The target was a KOW domain-containing protein from Methylobacterium, or possibly one domain of it. The binder's site spread across several strands, their neighboring loops and a helix.

Target sequence: MTKKQRNRRKARRQQSVKHAQTAARHDREKAIKRRLRARERVILPAGREWLAVEAYPLSGNRCAKALTAAGLPVFEAREKVREQRDGGPPRVAMVPVMRRVIFVGLRGWSDMRLIEECRHVWQVFGVIGDGLGWIHREQFRQALLDADICGDRAVPFIAAGPMQHFADHVCKYMRYDPDTDTSHVVSGDELLELLYGVGDRVRVTSGPFASFPGVVESHDRKTDLYTVGVSIFGRVTQVACEERHLEAA

The starting design, a 66-residue minibinder: MVILYLKGGVIWLMDPEKNVLVLIKDPDEYEIFTDEPLTEEEREEIEREIREVVEEHPEVFERRRR

Folding the sequences together gives this model.
């Protein structure tokens, strides 16, 4: 084996390792994007009106668990985000949209005591004078005492409909159409974010054009097919490809 | 309308009399949640209130500008 042959063999092995590492990174990126897209729609319990509470710092999870243990349904607005971890692969995390804000489903006024008894609740959204605002728990306790005495029960409950619409939106199952100024619930498939965008360089991995590089030209959401412009001997041919049959080039 | 949350690049508003929620993610991007379609007059009123809140709190959106 000559020095040239040995050097070529080493270079081919290094290129093979680099290609495998790039492919593995792209597979992880696809998995991350798929997990970001996959959502189960949150359906809020019927027959409830909703109240916003705020937990003490660092107590959001404990507050939600305590309210649930007291028999109250809870909703915490969370979104999926890509989280880069030190020393580990990136992952999908559920991050609060409004930190420590928890929505609590109430059957009626008697459930307000269950909220007051939860020590992790810092503030409750309610009436302050002539307006609305966040009421510290000590003021909330006093307001409940006053309401029991006077019978005045002004609390700004959120109706079930708007609450469900908000949950659908923040969980990305609601799409606004600016052309009609309306919003509607969409399927999880319709909420999918694309792995590849227009202009991305890709390589086709299946079919008669396998191994050819190309550029993404469009995506049809009905069929979930990409149109990829593949360059073959200086000519561009448009190829319809499934996402799984593409890889980054 | 009443400001319920004003942090981290969002503003969340509520009007319990109109049964309306609003999420503002950008000075020009907001979502209005309601059980019934708004009349043109109701929407204009709500959008005016949204604009006033955004103008009062420009600092909420500083880090989201690109």
């Amino acid at each position: 084996m000559t020095k040239k042959q040995r050097n070529r063999r080493k270079a081919r092995r290094q290129q093979s390792v680099k290609h495998a590492q790039t492919a593995a990174r792209h597979d992880r990126e696809k998995a991350i994007k798929r997990r970001l897209r996959a959502r189960e729609r949150v359906i809020l319990p019927a027959g409830r009106e909703w109240l916003a509470v705020e937990a003490y710092p660092l107590s959001g999870n404990r507050c939600a668990k305590a309210l649930t243990a007291a028999g109250l349904p809870v909703f915490e607005a969370r979104e999926k985000v890509r989280e880069q971890r030190d020393g580990g692969p990136p992952r999908v995390a559920m991050v609060p949209v409004m930190r420590r804000v928890i929505f609590v489903g109430l059957r009626g006024w008697s459930d307000m005591r269950l909220i007051e008894e939860c020590r992790h609740v810092w503030q409750v959204f309610g009436v302050i004078g002539d307006g609305l605002g966040w009421i510290h728990r000590e003021q909330f306790r006093q307001a409940l005492l006053d309401a029991d005495i006077c019978g005045d029960r002004a609390v700004p409950f959120i109706a079930a409909g708007p609450m469900q619409h908000f949950a659908d939106h923040v969980c990305k199952y609601m799409r606004y159409d600016p052309d009609t100024d309306t919003s509607h619930v969409v399927s999880g498939d319709e909420l999918l974010e694309l792995l590849y965008g227009v202009g991305d360089r890709v390589r086709v991995t299946s079919g008669p054009f396998a191994s050819f590089p190309g550029v993404v030209e469009s995506h049809d959401r009905k069929t979930d097919l990409y149109t990829v412009g593949v360059s073959i001997f200086g000519r561009v041919t448009q190829v319809a490809c499934e996402e799984r049959h593409l890889e980054a080039a | 309308m009443v400001i319920l949350y004003l942090k981290g690049g969002v503003i969340w508003l509520m009007d319990p009399e109109k049964n309306v929620l609003v999420l503002i993610k950008d000075p020009d991007e907001y979502e209005i949640f309601t059980d019934e379609p708004l009349t043109e007059e109701e929407r204009e009123e709500i959008e005016r209130e949204i604009r006033e809140v955004v103008e009062e709190h420009p600092e909420v959106f500083e880090r989201r500008r690109r």

All structures and outcomes here are model predictions, plausible but never measured. A script chose the replacements, and each mutant was built on and compared with the current lead, the best design up to that point.

## Mutant 1: T34->I/R43->H

The binder's loop residue T34 made a backbone hydrogen bond to target H165, while R43, in the binder's helix, had no lasting contact. The mutant scored below the starting design and was dropped. It could not be placed reliably on the target, so the contacts did not show which replacement was responsible.

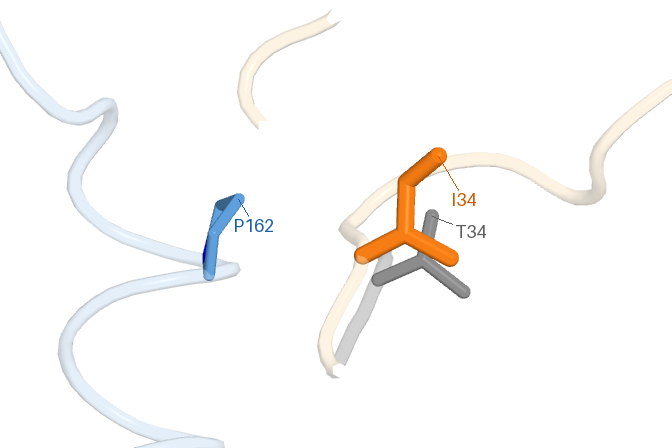
T34->I near target P162, with the old side chain in gray, the new one in orange and the target in blue. In every panel, a dashed line is a polar contact in that particular model; the text counts only contacts that most of the models share.

## Mutant 2: V2->R/W12->L

V2, on the binder's first strand, touched target L132. W12, on the second, lay against target M98, F103, I158 and F166. Computed binding went up sharply, making this the current lead.

R2 still touched L132, and L12 kept M98 and F103. Elsewhere, binder V10, M14 and F33 gained contacts with target V97, F157 and P162, respectively. Removing the bulky tryptophan may have let the sheet settle closer, though neither replacement was tested alone.

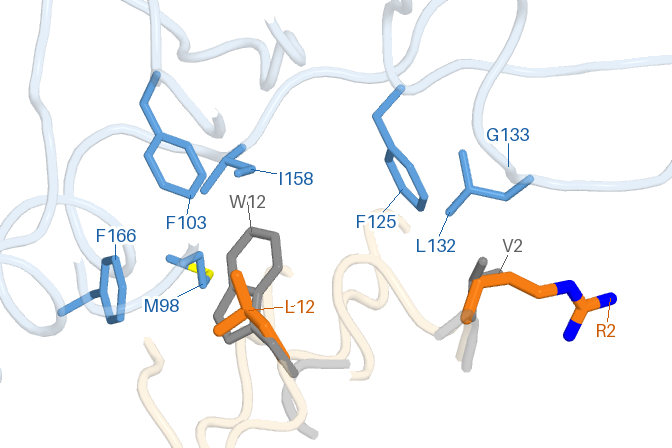
V2->R/W12->L with target M98, F103, F125, L132, I158 and F166.

## Mutant 3: R2->L

The binder's new R2 rested against target L132. Leucine was superior by the score and was carried forward. It kept L132 and added target F125, probably because a nonpolar side chain suited these oily neighbors better than a charged one.

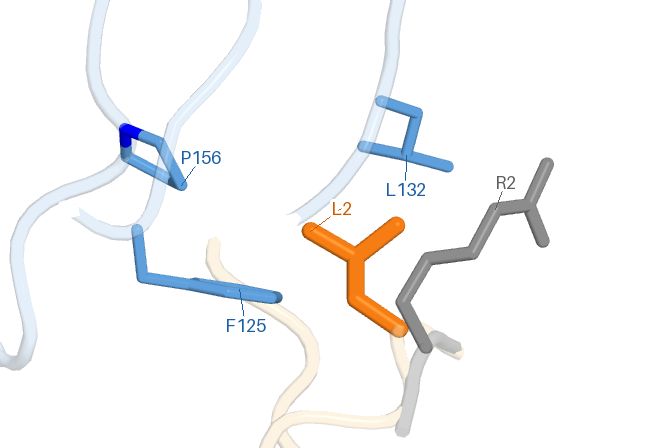
R2->L beside target F125, L132 and P156.

## Mutant 4: N19->D/D35->I

N19, on the binder's third strand, touched target A159, and its loop residue D35 touched target G161 and P162. This pair scored far below the current lead.

D19 stayed on A159, but I35 kept only P162. Binder L21 gained P162, while binder L4 lost target A52. Either a new charge beside the target's loop or a branched side chain at the start of its helix could have been costly.

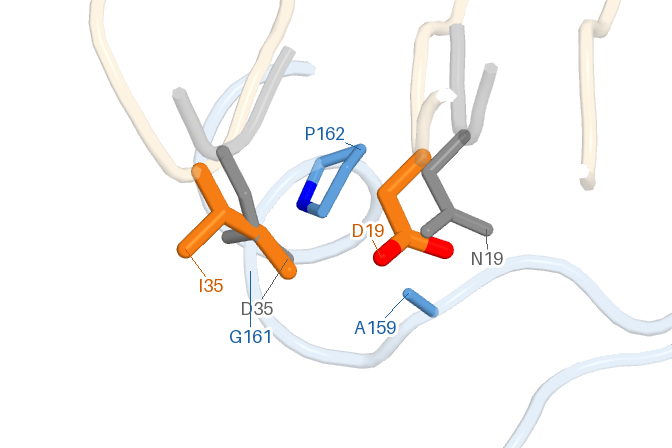
N19->D/D35->I with target A159, G161 and P162.

## Mutant 5: K7->P

K7, on the binder's first strand, had no consistent partner on the target. With proline there, computed binding fell steeply, and the model found no dependable arrangement for the complex. Proline restricts the backbone and lacks an amide hydrogen, so it may have distorted a strand that carried other contacts.

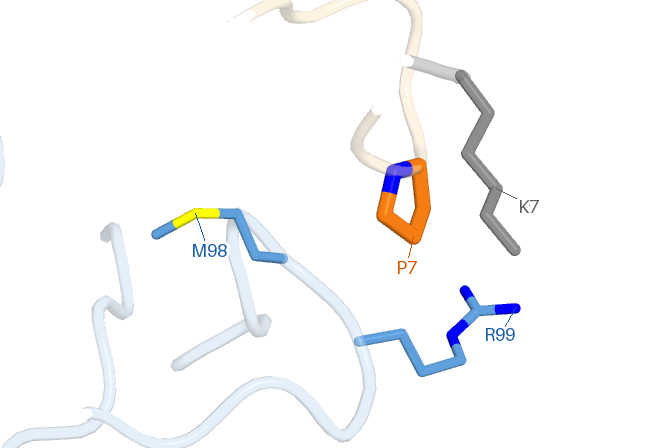
K7->P near target M98 and R99.

## Mutant 6: E31->D

E31, on the binder's fourth strand, leaned against target H169. Aspartate was far inferior by the score, and the binder's placement became uncertain. The charge was unchanged, so shorter reach or aspartate's poorer fit in strands may have been the cause.

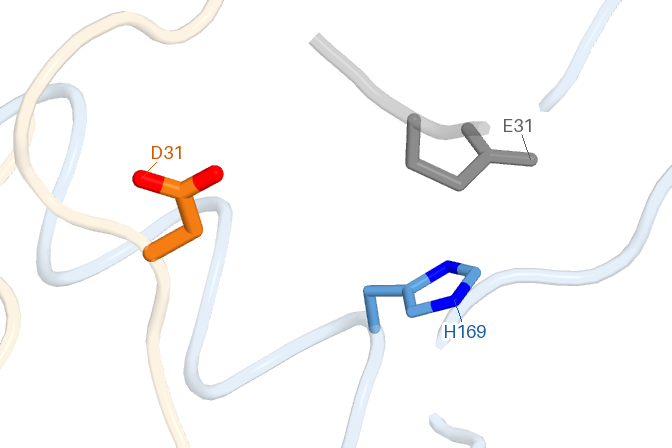
E31->D beside target H169, with the mutant overlaid on the earlier design's pose.

## Mutant 7: E31->Q

The same binder glutamate, next to target H169, became glutamine. The mutant scored about level with the current lead, which kept E31. Q31 also touched H169. Since glutamine preserves glutamate's length without its charge, the two results suggested that length mattered more here.

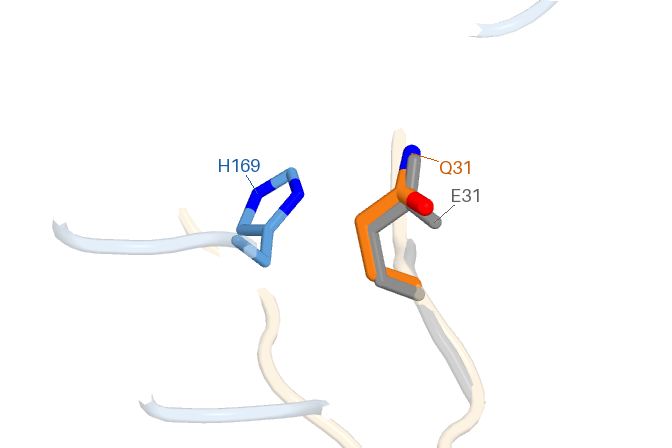
E31->Q beside target H169.

## Mutant 8: F33->W

Further along that strand, F33 sat against P162, H165, F166 and H169 of the target's helix. Tryptophan sent computed binding far down. W33 lost P162, although binder L21 picked it up and binder L23 reached H169. The larger ring probably fitted the helix less well and shifted the surrounding packing.

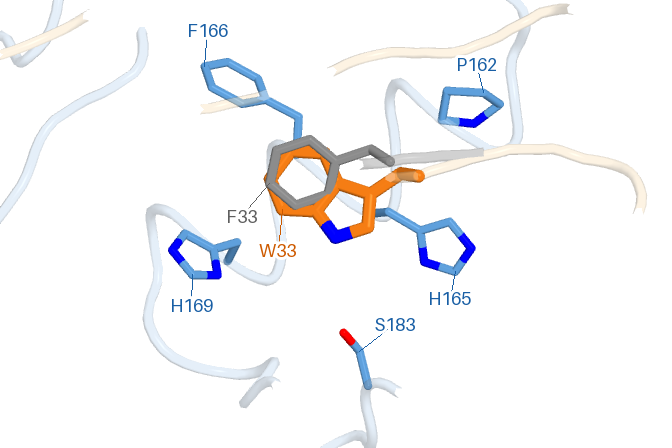
F33->W with target P162, H165, F166 and H169.

## Mutant 9: Y5->W/F33->S

Y5, on the binder's first strand, touched target M98 and V101 and hydrogen-bonded to the backbone of R99. It was replaced together with the helix-facing F33. The result scored below the current lead.

W5 touched the same residues without the hydrogen bond. S33 lost H169 but formed hydrogen bonds to H165 and the backbone of F166, while binder L4 lost target A52. The new bonds apparently did not cover the losses, though the cost could not be assigned to either replacement.

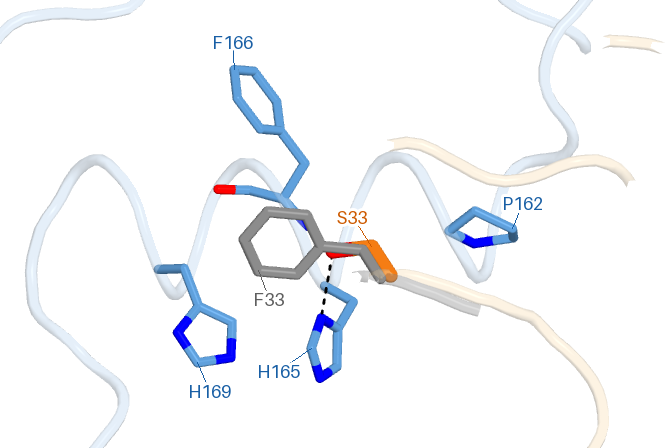
F33->S with target P162, H165, F166 and H169.

## Mutant 10: M14->F

M14, on the binder's second strand, nestled among target F125, P156, F157 and I158. Computed binding went up, and this mutant became the current lead.

F14 kept those partners, and binder N19 gained hydrogen bonds to the backbone of target F157 and A159. A rigid ring may have filled this hydrophobic patch better than flexible methionine, steadying the neighboring strand against the target's loop.

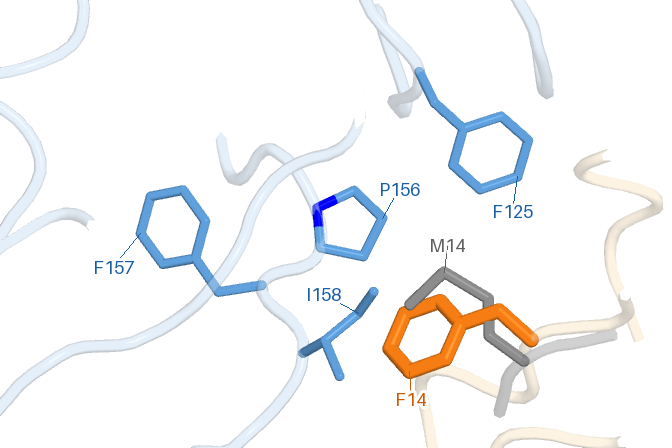
M14->F among target F125, P156, F157 and I158.

## Mutant 11: V10->G

V10, also on the second strand, touched target V97. The glycine mutant was far inferior by the score.

That contact vanished, and the first strand rearranged. Binder L4 traded target A52, F125 and its backbone hydrogen bond to W134 for M98 and V101, while binder L2 reached W134. Valine favors strands and glycine is very flexible, so the replacement likely loosened the sheet as well as removing packing.

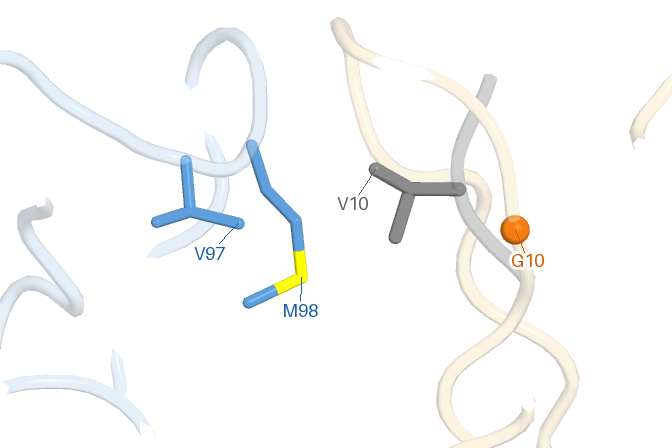
V10->G beside target V97 and M98.

## Mutant 12: I3->L/D35->E

On the binder's first strand, I3 only grazed target F125 and W134, while loop residue D35 met target G161 and P162. Computed binding went down.

L3 brushed just F125, and E35 kept P162 and hydrogen-bonded to the backbone of G161. These small shifts did not clearly explain the decline.

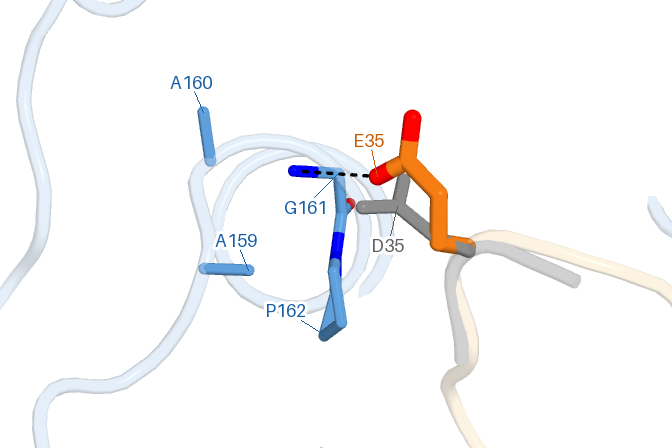
D35->E with target A159, A160, G161 and P162.

## Mutant 13: N19->I

In the current lead, binder N19 touched target I158 and A159 and hydrogen-bonded to the backbone of F157 and A159. Isoleucine scored far below it and retained only the packing against A159.

A nonpolar side chain cannot supply hydrogen bonds, which likely explained the loss. Aspartate's side chain normally cannot donate one either, consistent with the earlier paired mutant.

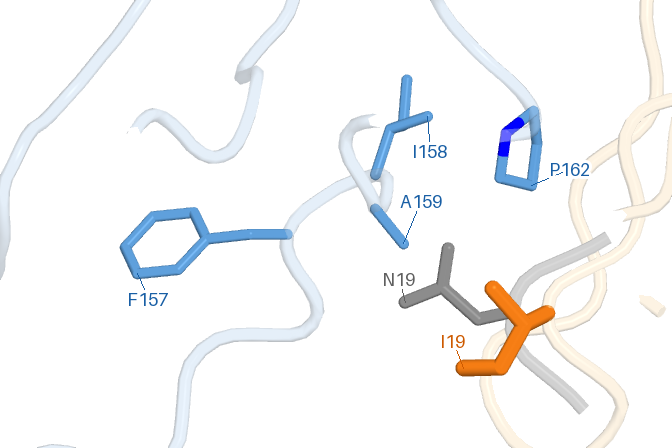
N19->I with target F157, I158, A159 and P162.

## Mutant 14: L4->F/Y5->R

L4, on the binder's first strand, lay against target A52, F125 and W134 and made a backbone hydrogen bond to W134. Its neighbor Y5 engaged target M98, V101 and the backbone of R99. Computed binding dropped a long way.

F4 kept A52 and F125 but lost W134, and R5 held no stable contact. Binder F14 also lost F125, while binder L12 gained target F103. Extra bulk at position 4, charge at position 5, or both may have unseated the strand.

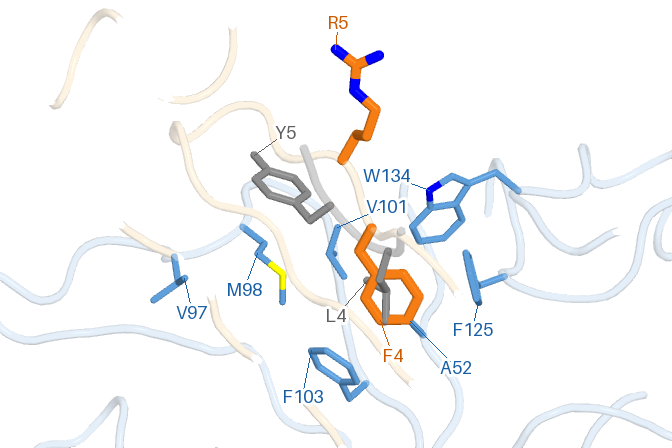
L4->F/Y5->R with target A52, M98, V101, F103, F125 and W134.

## Mutant 15: L4->K

Here binder L4 alone was replaced, amid target A52, F125 and W134. By the score, lysine was far inferior to the current lead.

K4 merely skimmed F125 and W134. Binder L2 lost F125, and binder Y5 lost its hydrogen bond to target R99. New contacts from binder I3 to F125 and Y5 to W134 did not compensate, nor did a salt bridge from binder K7 to target E54. This hydrophobic patch probably could not accommodate a charge.

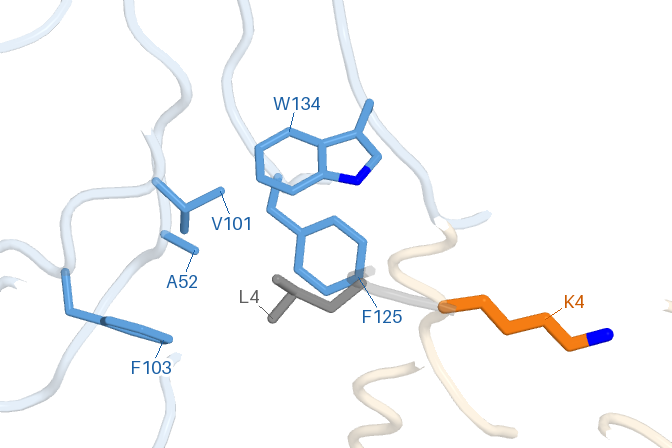
L4->K with target A52, V101, F103, F125 and W134.

## What the predictions favored

The best design was mutant 10, which scored far above the start and carried V2->L/W12->L/M14->F.

Its sequence: MLILYLKGGVILLFDPEKNVLVLIKDPDEYEIFTDEPLTEEEREEIEREIREVVEEHPEVFERRRR

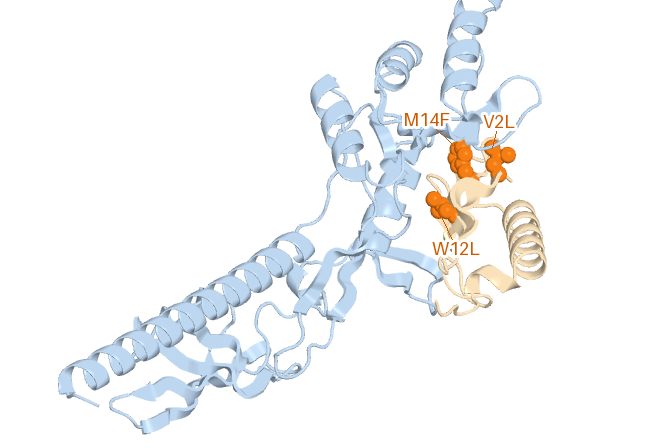
The final complex, with the target in pale blue, the binder in pale orange and side chains that differ from the start as orange spheres.

The predictions favored a sheet with well-fitted hydrophobic side chains. Binder L2, L4 and F14 gathered around target F125, with F14 also covering the loop from P156 to I158. Binder Y5, V10 and L12 met the target's V97 and M98 region, although the case for Y5 and L12 rested on paired replacements. Against the target's helix, phenylalanine at position 33 was preferred to the larger tryptophan.

The favored polar residues were asparagine at binder position 19, hydrogen-bonding to the target's backbone, and glutamate or glutamine at 31, long enough to reach target H169. Backbone hydrogen bonds from binder L4 to target W134 and from binder T34 to target H165 added to these.

The predictions argued against lysine at binder position 4, isoleucine at 19 and aspartate at 31. They also disfavored proline at 7 and glycine at 10, suggesting that sound strands mattered even where a side chain touched little of the target.